# Substitutions in a minibinder against a Deinococcus DUF1801 protein

The target is a DUF1801 domain-containing protein from Deinococcus.

Target sequence: MNPAVTAFLAALEHPHRAQIGELRAVILAANPAIREEVKWNAPSFRLADHFATFKLRPESTLQVVLHTGAKVRAEPLVMHIDDPAGLLAWVAPDRAVLTLRDPDTVAAHSDAVQGIVRQWIAQLPAAPADDLPRVGAPARRALATAGITTLADLAPRTEKEVAGLHGLGPKALGLLREALRERGLTFSDERDSG

Starting binder sequence: MSEEDEEEVKEMIRKQFKQSGIPPDSKEFVEAMYEIFKEALEKKGKEDPFDYFEEAFLEAWLAHDDDMSPKEFVKKFKKALEEN

Co-folded model of the target and the binder:
């Protein structure tokens, strides 16, 4: 368990703080790879990205939002969850609110919650290994026009060549350089120096 | 921000409301959300403005009450921008 989430809960003024702690444990136990942190001012659960986050308002119920991260997708995912207990209310194809109307029923619903979580995470995309970082629209258009859609497309180019693309400013170039470095890559004109 | 960036952000605002189940709002409301975001972005100087927007929007959405008015949602969004 992450001490930062424990500290957040210890300081939290919420009528169902204890039941939030119980549901936290149920979700973590669904899969050993699940990690937790405080995100969006609430306890949140992740694999490659966040997929479940407590909704702390309204305070009358116990709620967790299942989602696919904060990033808006061009095509939303369509999640398919077998939910015989009827715990989910869908707000979008890739966003659902899991509600325990009686917060004292966490133990009674633990198997149903874990079943939902396991189905959800099985349908999440893997983190893209080769995606470009998100840059502004002019930079995205410049990269697309130059045929650069992945880090594999970017790495063979020289930094001078990429810096010269119309619409690609210093901030976008810095993001691209950093994304390459995070993957152990560099622009082609940088690799011979070191 | 360029005029093309402005329209892209406004389209993202519309898409976020649609995907979040909050009723679609007038063009005036989208404009108000954009102006709050633009002001916050200028103040904070974020390298990834789309990521900054999306993070703040989700934070505001997680904090909203079932009966929260659109105006109250905008206030939550502004607060989330200031905190991020």
């Amino acid at each position: 368990m992450n001490p930062a989430v424990t500290a957040f809960l210890a300081a939290l003024e919420h009528p169902h703080r204890a039941q939030i702690g119980e549901l936290r444990a149920v979700i973590l136990a669904a899969n050993p790879a699940i990690r937790e942190e405080v995100k969006w001012n609430a306890p949140s659960f992740r694999l490659a990205d966040h997929f479940a986050t407590f909704k702390l308002r309204p305070e009358s119920t116990l709620q967790v939002v299942l989602h696919t991260g904060a990033k808006v997708r061009a095509e939303p995912l369509v999640m398919h969850i077998d939910d015989p207990a009827g715990l989910l209310a869908w707000v979008a194809p890739d966003r659902a609110v899991l509600t325990l109307r009686d917060p004292d029923t966490v133990a009674a619903h633990s198997d149903a919650v874990q079943g939902i979580v396991r189905q959800w995470i099985a349908q999440l995309p893997a983190a893209p290994a080769d995606d470009l970082p998100r840059v502004g629209a002019p930079a995205r258009r410049a990269l697309a026009t130059a045929g650069i859609t992945t880090l594999a497309d970017l790495a063979p180019r020289t930094e001078k060549e990429v810096a010269g693309l119309h619409g690609l400013g210093p901030k976008a170039l810095g993001l691209l350089r950093e994304a390459l470095r995070e993957r152990g890559l560099t622009f082609s004109d940088e690799r011979d120096s070191g | 921000m360029s005029e093309e960036d402005e329209e892209e952000v406004k389209e993202m605002i519309r898409k976020q409301f649609k995907q979040s189940g909050i009723p679609p709002d007038s063009k005036e409301f989208v404009e108000a959300m954009y102006e709050i975001f633009k002001e916050a972005l200028e103040k904070k100087g974020k390298e990834d403005p789309f990521d900054y927007f999306e993070e703040a929007f989700l934070e505001a959405w997680l904090a909203h009450d079932d009966d929260m008015s659109p105006k109250e949602f905008v206030k939550k969004f502004k607060k989330a921008l200031e905190e991020n």

All structures and effects on binding described here are computed, not measured.

## S to W at position 20 and H to W at position 64

Relative to the starting design, this pair is predicted to be highly detrimental to binding. Binder S20 originally grazes target V91, and the backbone of binder H64 hydrogen-bonds to target K55. The mutant cannot be placed reliably, possibly because the added bulk does not fit.

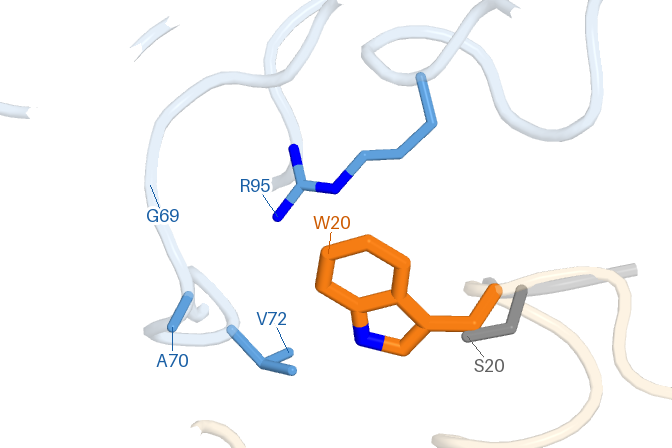
S to W at position 20, with the old side chain gray, the new one orange, and target G69, A70, V72 and R95 blue. Here and below, any dashes link polar atoms that lie close in one sampled model; the text follows the consensus of the predictions, so the two can differ.

## Q to R at position 19 and H to T at position 64

This mutant's predicted engagement with the target intensifies, and it becomes the current lead. In binder helix 1, Q19 makes only glancing contact. R19 forms a salt bridge with target D94 and hydrogen-bonds to target T68 and the backbone of G69, A70 and K71, despite lying against the like-charged R95. Binder T64 keeps the backbone bond to target K55. Arginine's many hydrogen-bond donors plausibly explain the gain, although neither substitution is tested alone.

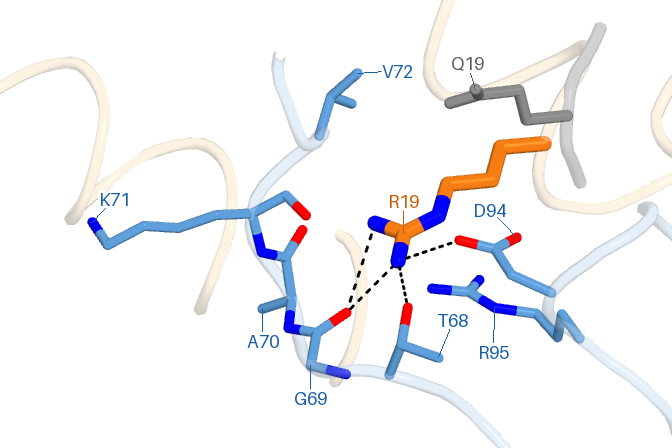
Q to R at position 19, with target T68 through V72, D94 and R95.

## S to I at position 20, E to W at 55, E to Y at 59 and D to W at 65

The expected result is a far poorer binder than the current lead. Binder E55 and D65 supply salt bridges to target K39 and R57, respectively, and binder E59 rests on target W40 and N41. Trading these acids for aromatics probably spoils the charge match, but no dependable pose emerges.

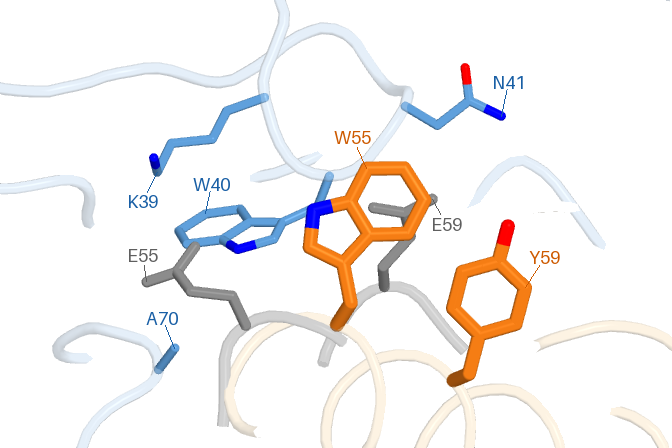
E to W at position 55 and E to Y at 59, overlaid on the earlier pose, with target K39, W40, N41 and A70.

## Q to V at position 16, T to E at 64 and D to H at 65

Computed affinity falls sharply relative to the current lead. Valine's side chain cannot reproduce binder Q16's hydrogen bond to the target A70 backbone, and histidine lacks the negative charge that pairs with target R57. Either loss may matter, though the mutant's placement is uncertain.

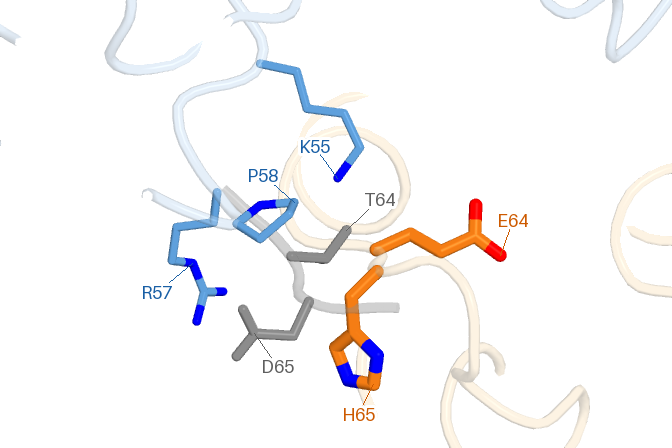
T to E at position 64 and D to H at 65, with target K55, R57 and P58.

## L to K at position 58 and W to N at position 61

With these helix 3 substitutions, modelled binding worsens greatly. Binder L58 covers target W40 and A70, while binder W61 lies against target V65, V91 and R95. Polar replacements presumably suit this largely nonpolar patch poorly, and no convincing complex results.

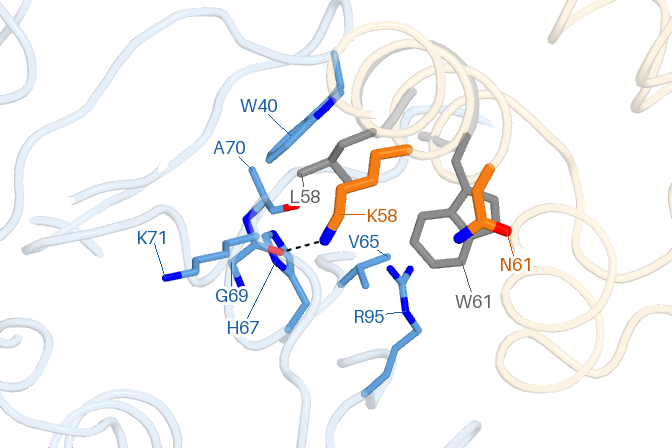
L to K at position 58 and W to N at 61, with target W40, V65, A70 and R95.

## E to V at position 59, W to V at 61, A to D at 63 and T to N at 64

If these substitutions are introduced, binding is expected to weaken. Binder D63 gains a salt bridge with target R57, while binder V59 and N64 still contact target W40 and K55, respectively. However, the small valine at 61 loses tryptophan's packing, which may outweigh the new charge pair.

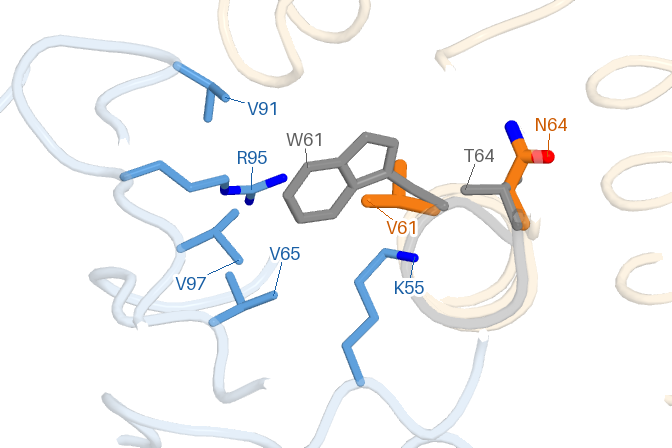
W to V at position 61 and T to N at 64, with target K55, V65, V91 and R95.

## E to D at position 47, E to P at 54 and D to G at 65

Relative to the current lead, this set is predicted to be detrimental to binding. Binder position 47 is peripheral, but binder P54 and G65 give up salt bridges to target R134 and R57, and a hydrogen bond to the target V72 backbone disappears. Proline may also distort helix 3.

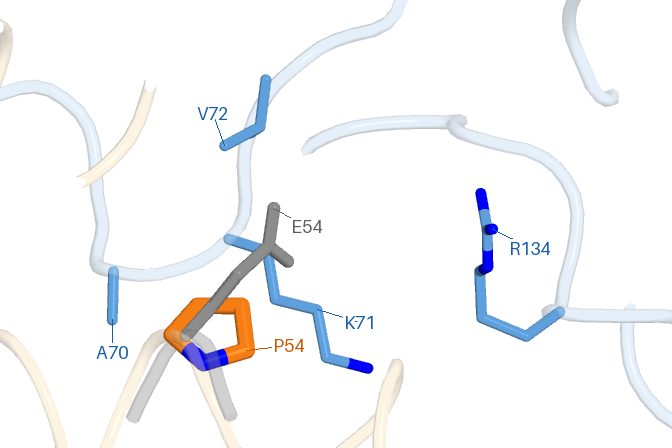
E to P at position 54, with target A70, K71, V72 and R134.

## R to P at position 19, E to V at 47 and D to E at 48

This mutant's modelled engagement fades markedly. None of the new residues holds a steady contact, and the whole network around binder R19 vanishes. Helix 1 also loses its salt bridges to target R140 and R141, suggesting that proline disturbs how it sits.

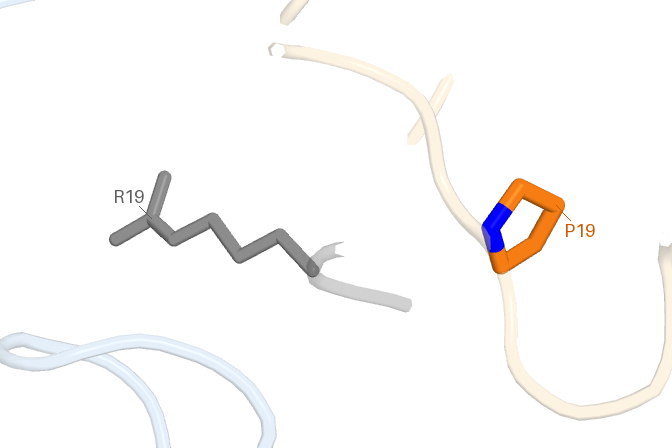
R to P at position 19, with the old binder overlaid on the new pose and no target residue near enough to draw.

## E to H at position 8, E to V at 55 and L to V at 58

The prediction is a much poorer binder than the current lead. Binder H8 loses the salt bridge to target R140, and binder V55 loses both the bridge to target K39 and the hydrogen bond to W40. Binder V58 reaches target W40 but no longer A70. Lost charge pairs and thinner packing probably combine.

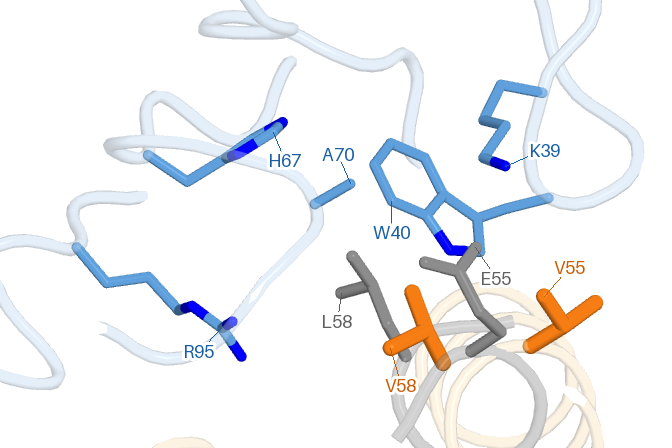
L to V at position 58 and E to V at 55, with target K39, W40 and A70.

## E to W at position 4 and R to M at position 19

Predicted affinity decreases relative to the current lead. Binder W4 trades a salt bridge with target R141 for packing against target R134 and V135. Binder M19 is long but makes none of arginine's polar contacts, and the new packing apparently does not compensate.

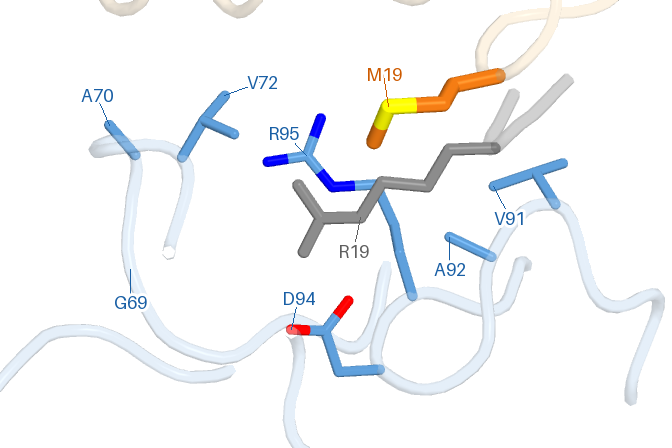
R to M at position 19, with target G69, A70, V91, A92, D94 and R95.

## E to L at position 4, L to H at 62, T to R at 64 and D to N at 65

For this combination, computed binding worsens severely, and the pose is unresolved. In the current lead, binder L62 sits among target W40, T53, K55 and V65, where histidine may be too polar. Removing two acids and adding arginine also seems ill suited to a basic surface.

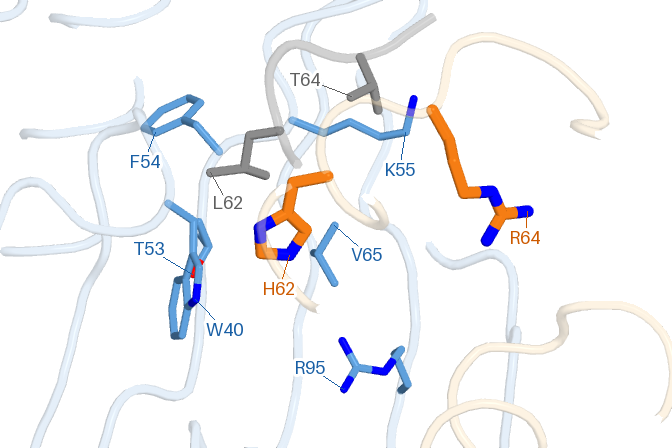
L to H at position 62 and T to R at 64, with target W40, T53, K55 and V65.

## F to Y at position 50, E to L at 55 and D to V at 65

If these substitutions are made, binding is predicted to weaken greatly. Binder F50, which leans on target R134, gains only a hydroxyl, whereas the other substitutions remove the partners of target K39 and R57. Lost charge is the likelier cause, though there is no trustworthy pose to check.

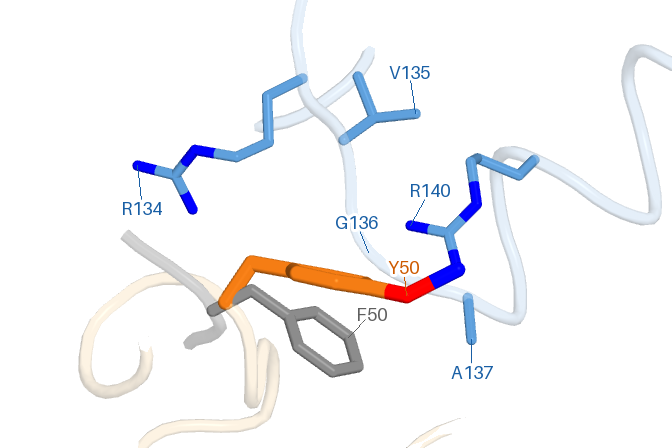
F to Y at position 50, with target R134 through A137 and R140.

## S to V at position 20, E to H at 54, E to I at 55 and W to L at 61

Relative to the current lead, this set is expected to be highly detrimental to binding. It removes binder S20's hydroxyl, which hydrogen-bonds to target R95, along with two salt-bridging acids and the large ring of binder W61. The mutant cannot be positioned with confidence, and these effects cannot be separated.

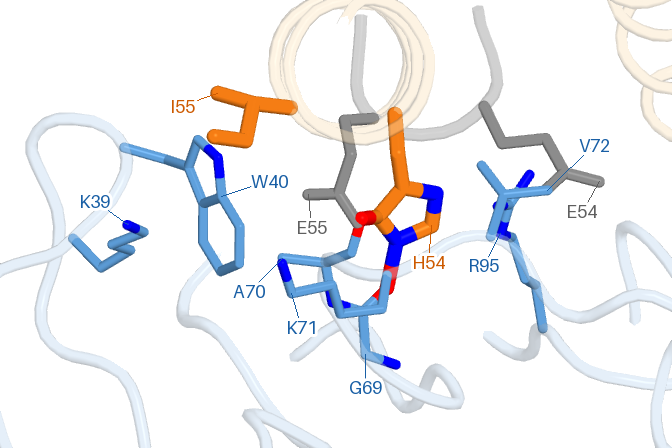
E to H at position 54 and E to I at 55, with target K39, W40 and G69 through V72.

## M to L at position 12, L to M at 58 and D to E at 65

Predicted engagement intensifies, making this mutant the current lead. Binder M12 only brushes target R134, whereas L12 packs against target V72. The flexible binder M58 keeps target W40 and A70 and also reaches H67 and R95. Binder E65 retains the salt bridge to target R57 and adds packing there. Together they appear to improve the fit while preserving charge.

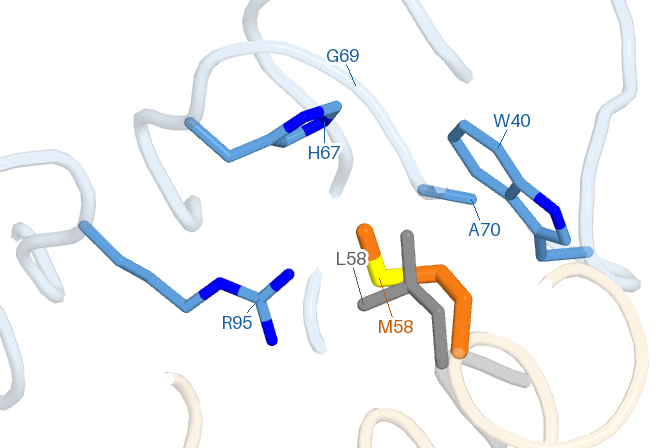
L to M at position 58, with target W40, H67, A70 and R95.

## D to E at position 5, Q to H at 16, E to D at 54 and E to R at 83

This mutant is predicted to be a better binder than the current lead, and replaces it. Binder R83, in helix 4, reaches target N41, where E83 has no steady contact. Binder D54 gives up the hydrogen bond to target V72, but packs against target A70 and K71 and pairs with R134. Binder H16 stays on target V72 without the bond to A70, and binder E5 remains marginal. These mixed changes do not clearly explain the gain.

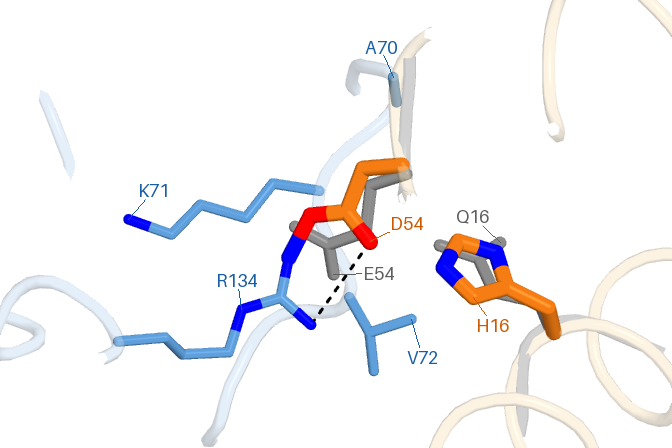
E to D at position 54 and Q to H at 16, with target A70, K71, V72 and R134.

## R to K at position 19, D to E at 54, T to V at 64 and R to E at 83

Modelled affinity decreases relative to the current lead. Binder K19 keeps the bonds to the target G69 and K71 backbone but loses T68, A70 and D94, suggesting that charge alone cannot replace arginine. Binder V64 loses threonine's side-chain bond to target K55, and binder E83 loses target N41. Binder E54 still pairs with target R134 and regains the bond to V72.

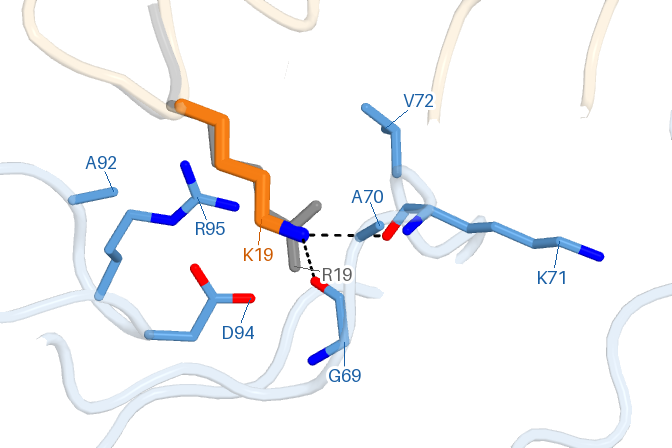
R to K at position 19, with target G69, A70, K71, D94 and R95.

## The best design and what the predictions favor

The best design is predicted to bind far better than the start. It carries forward the three accepted sets of substitutions, giving binder E5, L12, H16, R19, D54, M58, T64, E65 and R83.

Final binder sequence: MSEEEEEEVKELIRKHFKRSGIPPDSKEFVEAMYEIFKEALEKKGKEDPFDYFDEAFMEAWLATEDDMSPKEFVKKFKKALERN

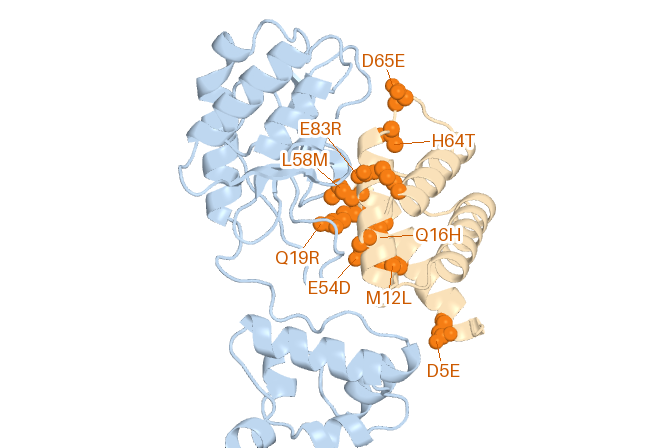
The final complex, with the target pale blue, the binder pale orange and side chains that differ from the start as orange spheres.

Because every mutant combines substitutions, preferences at single positions are inferences. The predictions favor a nonpolar core of binder M58, W61 and L62 against the target patch around W40, V65 and V91, with binder L12 on target V72. Around it, they favor acids at binder positions 4, 8, 54, 55 and 65, facing target R141, R140, R134, K39 and R57, respectively. Arginine suits position 19, where it links the target's T68 to K71 loop with D94, and small hydroxyl-bearing residues suit positions 20 and 64.

The predictions disfavor neutralizing those acids, shrinking W61, making the core polar, replacing R19, placing larger nonpolar residues at position 20, and putting proline into the binder's contacting helices.